The target is a stress-response A/B barrel domain-containing protein from Betaproteobacteria.

Target sequence: MFVHLVLIRLKTGITRADPRVPAWEAKFAALKHECAGIVRFECGWNVTDRPIAYDFGIDMAFATHADLVAYGPHPAHQEVVALLREIAEWVICDYEAPDA

Starting antibody Fv, with VH and VL each numbered sequentially: VH: DVQLQESGPSLVKPSQTLSLTCSVTGDSITRYPWSWIRKFPGNRLEYMGYVAFDGDTNYNPSLKSRISITRDTSKNQYYLDLNSVTTEDTATYYCANGALDYWGQGTLVTVSA VL: DIVLTQSPATLSVTPGNSVSLSCRASQSNGASTHWYQQKSHESPRLLIKFNSQLASGIPSRFSGSGSGTDFTLSINSVETEDFGMYFCQQRIAFGVTFGGGTKLEIK

This is the structural model for those sequences.
């Protein structure tokens, strides 16, 4: 399987009270019913006070490399990215793991 | 390409459970989330809910006390159960994928005493 | 819930003329609009996805536009095969809703 890890940090001055944040969350959650090949779909807000901690984590996985590659340009994903870019910065690690 | 076919009874009595099957061919049902939609007399469409790749469900809040969507990956089928039906549940029922770009032919279910 | 209001309810047109169908959302949520055609005794057919993307196999005389709360389906040079019902749809997370439909009929 192909793991897609994303760590998200809100931009300076933006908090979860900003209405764009829950709007992004709702649109991200919709990817579970839009995209093909998803075999893991986990995420959550940071619960620690560490200076190096990011604010939100995404742990997705795809059945095939082709499914992961198709995810990038997928129109529903592009809408999520457009909203996220207004409120946050993020880093990605994509790697192959043994099938569960 | 993916093909969907609804099956089940065309007539159900009030207070009973409406149960439908969607048979999927051309791909594995584990590749997509799967939905049920109904069309009432008068051309009104209502989204009923979906089942995701992991079996998680999301239901229309107006139905959530009566609806169950399940799947059997070994048969490549998913199912609708709608409990305690009334005559207002008379509709054409469609199965579709989550993105709503593959649809079944639809099956008319009449709820009548 | 987001309510989608389609207008007009019925639109009469002579083949060869162009038309625009309206869909208005009760509030903006960043959601995209999708458009479906349904002819008598057929299942819904996806025409336009994500406001403006033409679905596979759909003739280029169909186009979509709009943002925020106002969305439009346009048909250039209506053909006789285009008569039928047209529905808009919006979805976020679970909040999937359809408009009430516009009937396109021959004038």
């Amino acid at each position: 399987m192909f793991v897609h890890l994303v760590l998200i940090r809100l931009k300076t001055g933006i908090t979860r009270a900003d209405p764009r944040v829950p709007a992004w969350e709702a649109k991200f959650a919709a990817l579970k019913h839009e995209c093909a090949g998803i075999v893991r779909f986990e995420c959550g807000w940071n619960v620690t006070d560490r200076p190096i901690a990011y604010d939100f984590g995404i742990d997705m996985a795809f059945a095939t490399h082709a499914d992961l590659v198709a995810y990038g340009p997928h129109p529903a994903h592009q809408e999520v990215v457009a909203l996220l870019r207004e409120i946050a910065e993020w880093v990605i690690c994509d790697y192959e793991a043994p099938d569960a | 390409d993916v093909q969907l076919q609804e099956s089940g009874p065309s007539l159900v009595k009030p207070s009973q459970t409406l149960s439908l099957t969607c048979s999927v061919t051309g791909d594995s049902i584990t590749r997509y989330p799967w939905s049920w939609i109904r069309k009432f007399p008068g051309n009104r469409l209502e989204y009923m809910g979906y089942v995701a790749f992991d079996g998680d469900t999301n239901y229309n809040p107006s139905l959530k006390s009566r609806i169950s969507i399940t799947r059997d990956t070994s048969k490549n089928q998913y199912y609708l159960d709608l409990n305690s039906v009334t005559t207002e549940d008379t509709a054409t029922y469609y199965c579709a994928n989550g993105a709503l770009d593959y649809w079944g032919q639809g099956t008319l279910v009449t709820v009548s005493a | 819930d987001i309510v989608l209001t389609q207008s007009p309810a019925t639109l009469s047109v002579t083949p060869g003329n162009s038309v625009s169908l309206s869909c208005r959302a009760s509030q903006s949520n960043g959601a995209s609009t999708h458009w479906y055609q349904q002819k008598s005794h057929e299942s819904p057919r996806l025409l336009i996805k994500f406001n403006s993307q033409l679905a596979s196999g759909i003739p280029s005389r169909f186009s979509g536009s709009g943002s925020g709360t106002d969305f439009t389906l346009s048909i250039n040079s209506v053909e006789t095969e285009d008569f039928g019902m047209y529905f808009c749809q919006q979805r976020i997370a679970f909040g999937v809703t359809f408009g009430g439909g516009t009937k396109l009929e021959i004038k």

All structures and outcomes here were computed predictions, and none was confirmed by experiment.

Round 1 applied VH Y32W/A99S and VL R91K to the starting design. VH Y32 lay against target A36, VH A99 grazed target H33 and E34, and VL R91 rested on that same pair, forming a salt bridge with E34. The variant ranked worse and could not be placed reliably on the target. Lysine keeps arginine's charge but lacks its flat guanidinium group, which may have mattered, though either VH edit could also have been responsible.

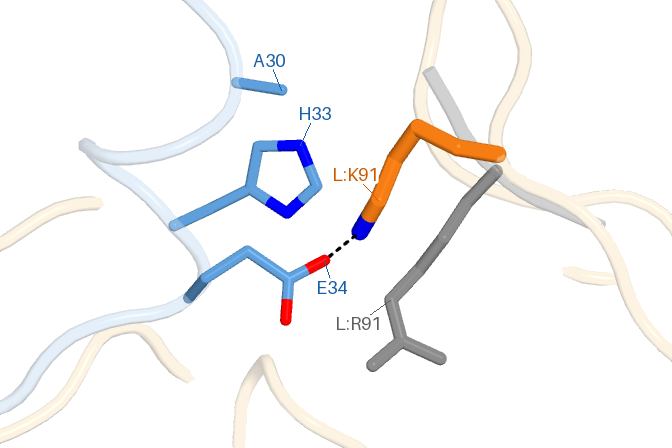
VL R91K beside target A30, H33 and E34, with the old side chain gray, the new one orange and target residues blue. The close-ups each come from a single predicted structure, whose polar contacts are dashed; the description keeps to bonds found in a majority of the models.

Round 2 tried VL Q53V/A93W. VL Q53 in CDR-L2 touched target P75, and VL A93 in CDR-L3 sat against target A26. This pair also ranked worse than the start, with no dependable binding mode. Tryptophan may have been too large for a spot so close to the target helix, but its effect was not separated from the valine's.

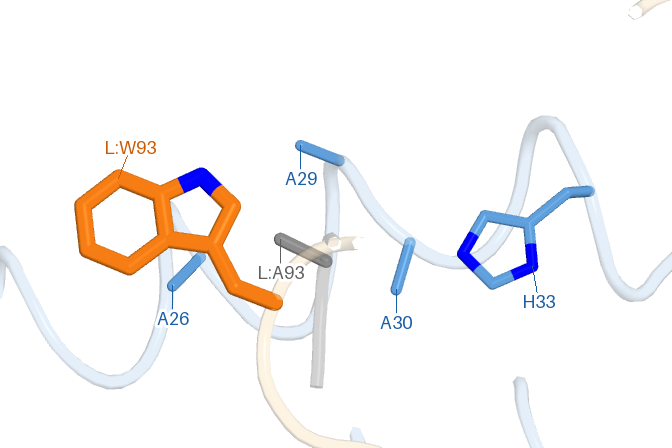
VL A93W near target A26, A29, A30 and H33.

Round 3 combined VH P33I/D101S with VL F94D. VH P33 in CDR-H1 leaned on target H33, while VH D101 and VL F94 had no lasting contact. The design ranked far better, and all three edits were carried forward in the new running best.

VH I33 now lay against both target K32 and H33. VL D94 formed a salt bridge with target K32 and a hydrogen bond to H33, while VH S101 stayed off the target. Nearby, VH A99 gained a backbone-to-backbone hydrogen bond with target H33 and contact with E34, and VL R91 gained a hydrogen bond to H33. VH A52 let go of target K32, and VH F53 of target R40 and F41. Surrounding K32 and H33 with both nonpolar and polar partners probably helped, although no edit could be credited alone.

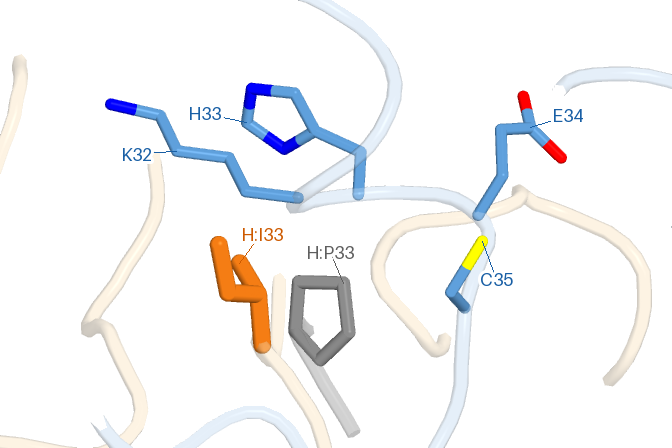
VH P33I with target K32, H33, E34 and C35.

Round 4 tested VH G98N with VL F50K/A93F. VH G98 skimmed target H33, VL F50 spread across target E34, P75, A76 and E79, and VL A93 lightly met target A26, A29, A30 and H33. The result ranked far worse than the running best, and its placement was uncertain. Lysine might have paired with the glutamates, but it gave up a broad ring over proline and alanine. The other two edits added bulk where room may have been scarce.

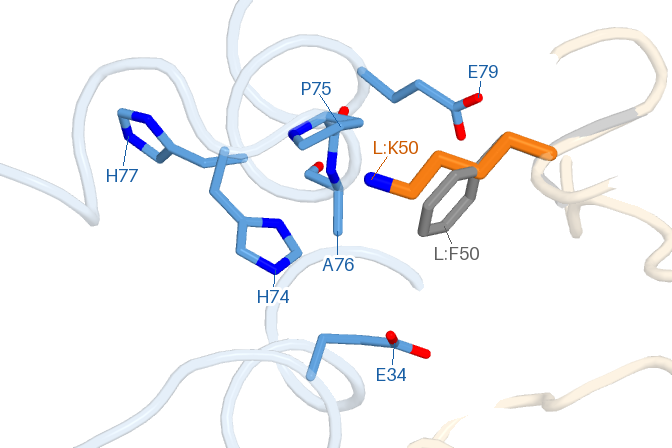
VL F50K, overlaid on the earlier design's pose, near target E34, P75, A76 and E79.

Round 5 made VL S32E/R91G. VL S32 in CDR-L1 hydrogen-bonded to target K27 and E79, and VL R91 lay against target A30 and H33, hydrogen-bonding to the histidine. The pair ranked far worse, and no trustworthy complex emerged. Glutamate would put negative charge near target E79, and glycine would remove the arginine's side-chain contacts, so either could have hurt.

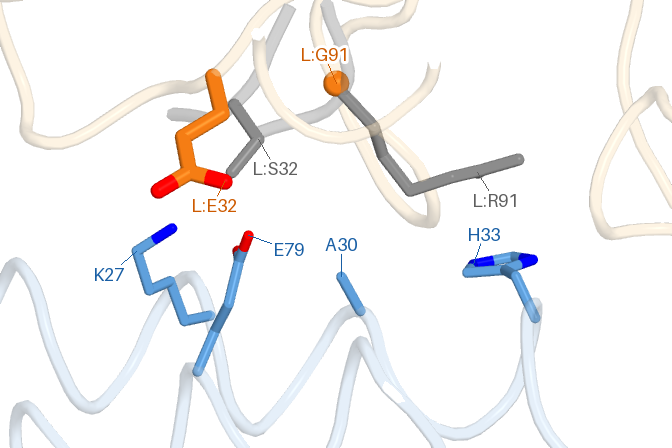
VL S32E/R91G, overlaid on the earlier design's pose, with target K27, A30, H33 and E79.

Round 6 brought VH R31N together with VL G30W/R91Y. VH R31 had a backbone hydrogen bond with target G37 and a salt bridge with D67. VL G30 hydrogen-bonded through its backbone to target K27, and VL R91 held target A30 and H33. This variant ranked far worse, without a settled position on the target. Asparagine could not keep the salt bridge, and the two new aromatic rings may have fitted poorly.

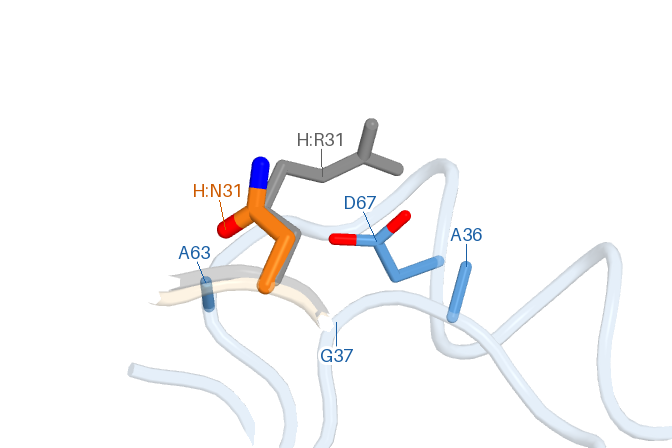
VH R31N, overlaid on the earlier design's pose, near target A36, G37, A63 and D67.

In round 7 the edits were VH Y50H and VL S32A/F50I. VH Y50 in CDR-H2 hydrogen-bonded to target K32 and rested on H33. VL S32 bonded to target K27 and E79, and VL F50 covered the patch around target P75. The design ranked far worse and was not docked with confidence. Losing two hydroxyl groups and shrinking two aromatic side chains plausibly weakened several parts of the modelled interface at once.

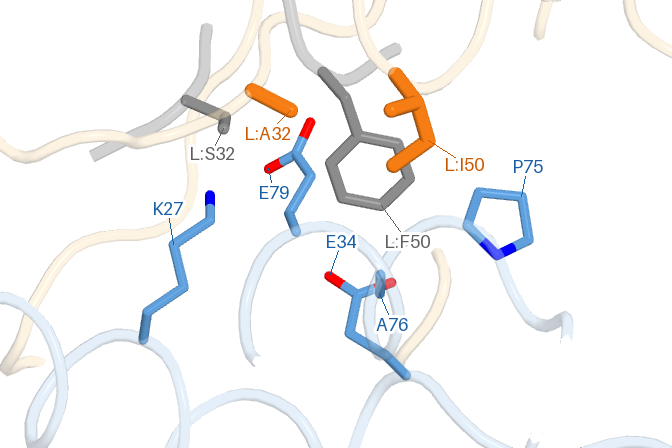
VL S32A/F50I with target K27, E34, P75, A76 and E79.

Round 8 introduced VH I33P and VL S32R/R91L. VH I33 contacted target K32 and H33, VL S32 reached target K27 and E79, and VL R91 met target A30 and H33. The combination ranked far worse, leaving the binding mode unresolved. Leucine could not supply the hydrogen bond to target H33, an arginine might have crowded or repelled target K27, and proline undid an edit from round 3.

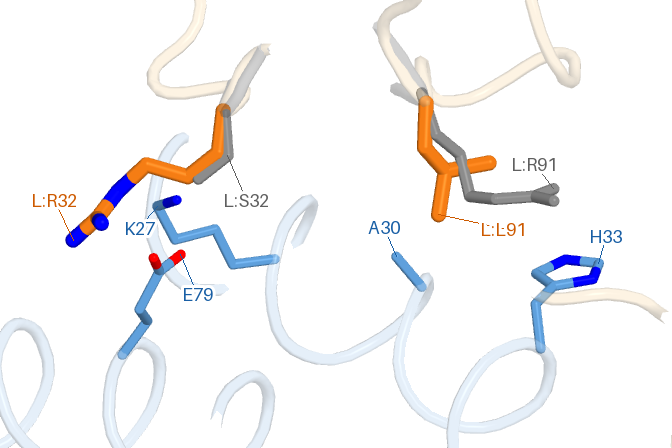
VL S32R/R91L, overlaid on the earlier design's pose, beside target K27, A30, H33 and E79.

Round 9 tried VH G98H with VL N29M/G30Q. VH G98 in CDR-H3 only brushed target H33, VL N29 was in marginal contact with target A23, and VL G30 had its backbone bond to target K27. It ranked far worse and yielded no reliable complex. These sparse contacts did not explain the drop, though replacing glycines can strain a loop.

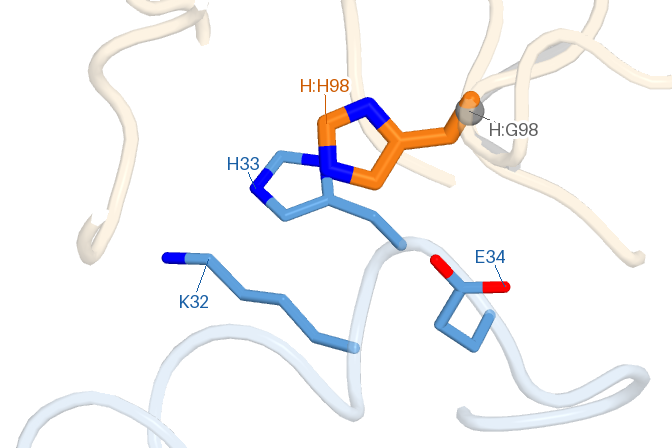
VH G98H, overlaid on the earlier design's pose, near target K32, H33 and E34.

Round 10 paired VH I33P with VL A55E. The isoleucine lay against target K32 and H33, whereas VL A55 had no regular partner. The pair ranked far worse, with an uncertain placement. Since only the VH edit changed a contacting residue, losing the isoleucine was the likelier cause, although an indirect effect of the glutamate remained possible.

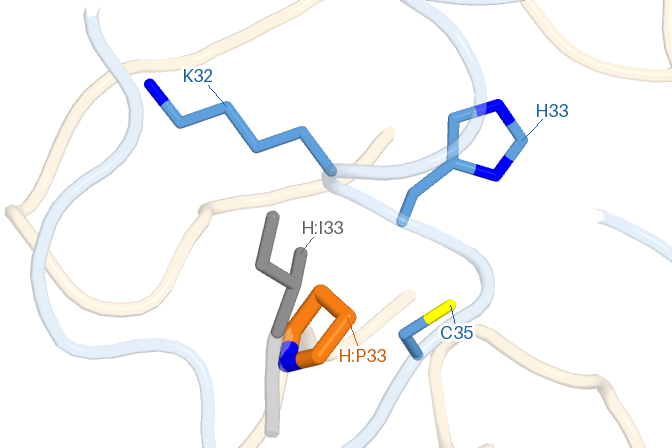
VH I33P beside target K32, H33 and C35.

Round 11 made the single edit VL G30L, at the CDR-L1 glycine whose backbone bonded to target K27. It ranked far better and became the running best. Leucine kept that bond and added contact with target A23 and L83, and VL A93 settled against target A26. The leucine probably covered a hydrophobic patch on the target's helices that glycine had left open. Tryptophan and glutamine might suit that patch less well, but both had been tried only alongside other edits.

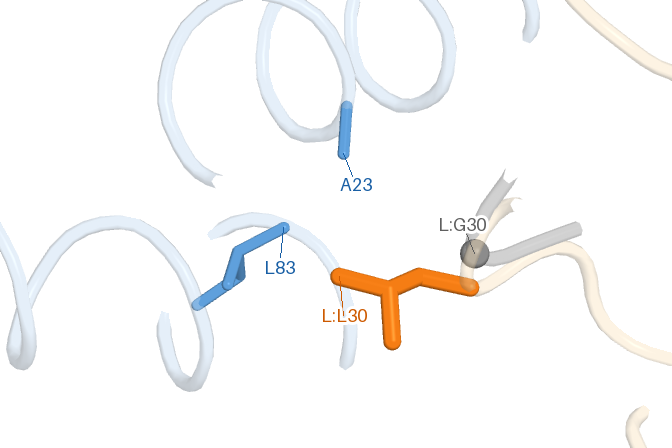
VL G30L with target A23 and L83.

Round 12 combined VH Y32R and VL Q53I, whose old side chains touched target A36 and P75 respectively. The design ranked better, and both edits joined the running best. Each new residue kept its predecessor's partner, so the contacts did not account for the gain. Isoleucine may have offered the proline ring a better nonpolar surface, though the similar valine had been part of a worse-ranking pair in round 2.

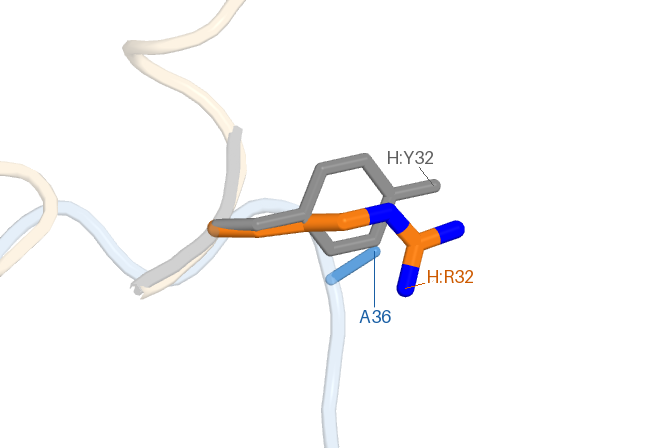
VH Y32R next to target A36.

Round 13 tested VL F50L/I92R. VL F50 spanned target E34, P75, A76 and E79, while VL I92 just reached target A26. The variant ranked far worse. VL L50 kept target P75 and A76 but lost both glutamates, VL R92 found no steady partner, and VH F53 regained target R40. The phenyl ring's breadth seemed to matter beyond hydrophobicity, consistent with the lysine and isoleucine variants, though none of these substitutions was tested alone.

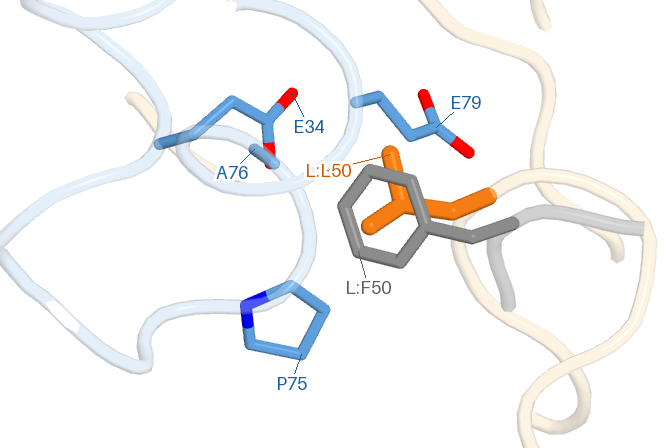
VL F50L with target E34, P75, A76 and E79.

Round 14 applied VH T30I/Y50M and VL D94T. VH T30 grazed target I38, VH Y50 rested on target H33, and VL D94 made its salt bridge with target K32 and hydrogen bond to H33. The set ranked far worse and had no dependable pose. Removing both the aromatic ring and the negative charge likely left target K32 and H33 poorly matched.

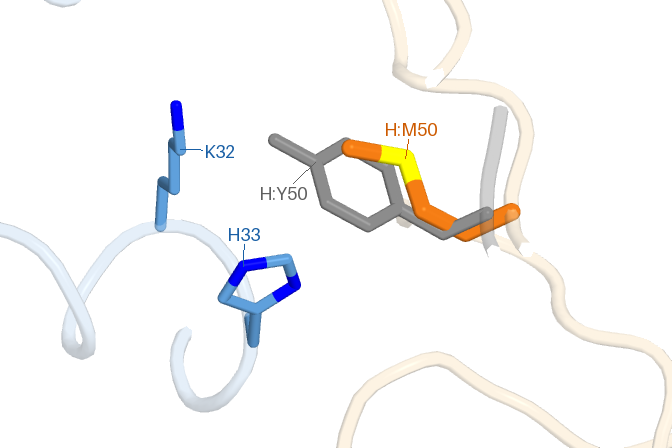
VH Y50M near target K32 and H33.

Round 15 tested VL R91S alone, replacing the arginine that lay against target A30 and H33 and hydrogen-bonded to the latter. The edit ranked far worse. Serine made no sustained contact, VL I53 lost target P75, and VL A93 lost target A26. A hydrogen bond from VL S32 to target K27 and a salt bridge from VL K49 to target E34 appeared but did not compensate. Arginine's reach and its flat, hydrogen-bonding tip seemed important together, which also fitted the earlier replacements here.

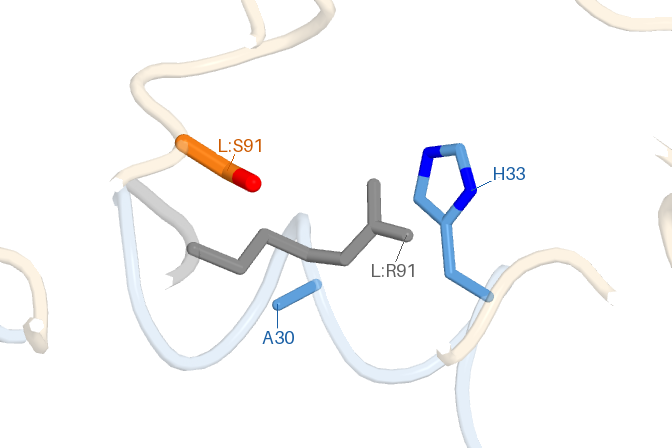
VL R91S with target A30 and H33.

Round 16 made only VH Y50K, at the tyrosine resting on target H33. This ranked far worse, and the antibody could no longer be placed with confidence. Lysine removed the ring and would bring positive charge near target K32. Along with the histidine and methionine variants, it suggested that this site favored a large aromatic side chain.

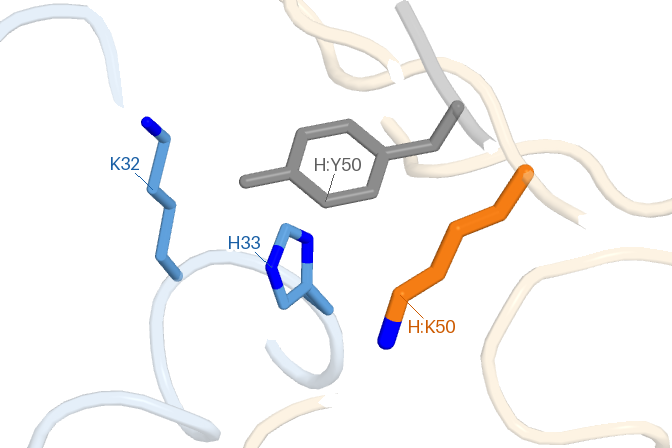
VH Y50K beside target K32 and H33.

Round 17 combined VH I33L/F53D with VL R91E. VH I33 touched target K32 and H33, VH F53 lay on target I38 and V39, and VL R91 held target A30 and H33. The variant ranked far worse, with no credible pose. Aspartate was a poor match for a hydrophobic surface, and glutamate reversed a charge near target E34. The subtler leucine edit could not be judged separately.

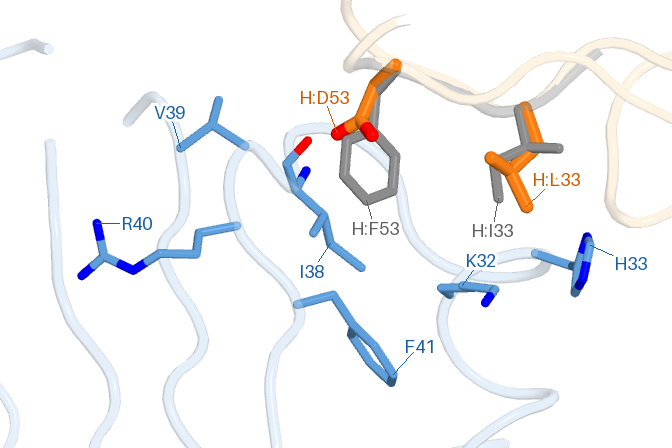
VH I33L/F53D, overlaid on the earlier design's pose, with target K32, H33, I38, V39, R40 and F41.

Round 18 tried VH G98H by itself, at the glycine that skimmed target H33. It ranked far worse, and no reliable binding mode remained. This edit could therefore have been enough to explain round 9. As with asparagine in round 4, a side chain here may have crowded the target or distorted CDR-H3 next to the backbone hydrogen bond from VH A99.

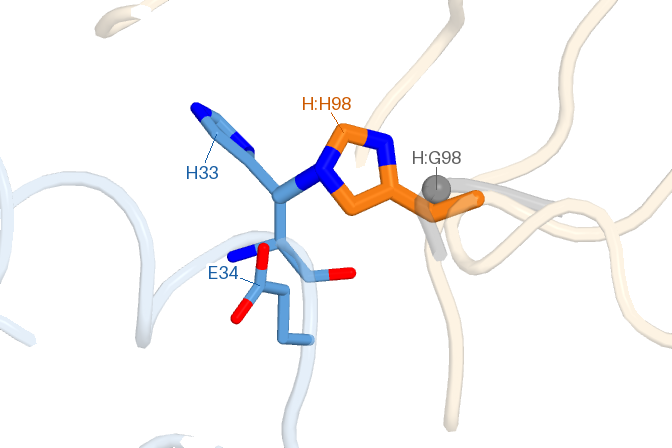
VH G98H near target H33 and E34.

The best design overall came from round 12 and carried VH Y32R/P33I/D101S and VL G30L/Q53I/F94D. It ranked far better than the start and had a confidently predicted interface.

Final sequence: VH: DVQLQESGPSLVKPSQTLSLTCSVTGDSITRRIWSWIRKFPGNRLEYMGYVAFDGDTNYNPSLKSRISITRDTSKNQYYLDLNSVTTEDTATYYCANGALSYWGQGTLVTVSA VL: DIVLTQSPATLSVTPGNSVSLSCRASQSNLASTHWYQQKSHESPRLLIKFNSILASGIPSRFSGSGSGTDFTLSINSVETEDFGMYFCQQRIADGVTFGGGTKLEIK

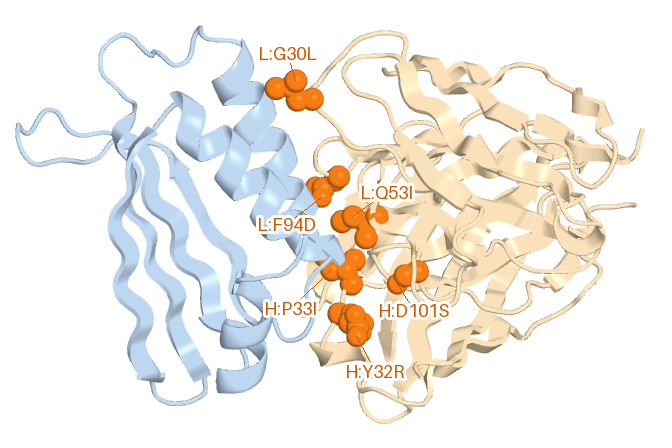
The whole final complex, with the target pale blue, the binder pale orange and side chains that differ from the start as orange spheres.

The predictions favored a binder that surrounded target K32 and H33 with a branched hydrophobic residue at VH 33, tyrosine at VH 50, arginine at VL 91 and an acid at VL 94, with VH A99 adding a backbone hydrogen bond. Around this center they favored nonpolar cover: leucine at VL 30 on target A23 and L83, phenylalanine at VL 50 with isoleucine at VL 53 around target P75, and phenylalanine at VH 53 on target I38 and V39. Polar contacts from VH R31 to target D67 and from VL S32 to target E79 completed the interface.

Single edits gave the firmest support for VL L30, VL R91, VH Y50 and VH G98, while the other preferences rested on combined edits and modelled contacts. The predictions argued against adding a side chain at VH 98 or replacing VL R91 or VH Y50. More tentatively, they disfavored bulk at VL 93, charge at VL 32, proline at VH 33 and loss of the aromatic rings at VL 50 and VH 53.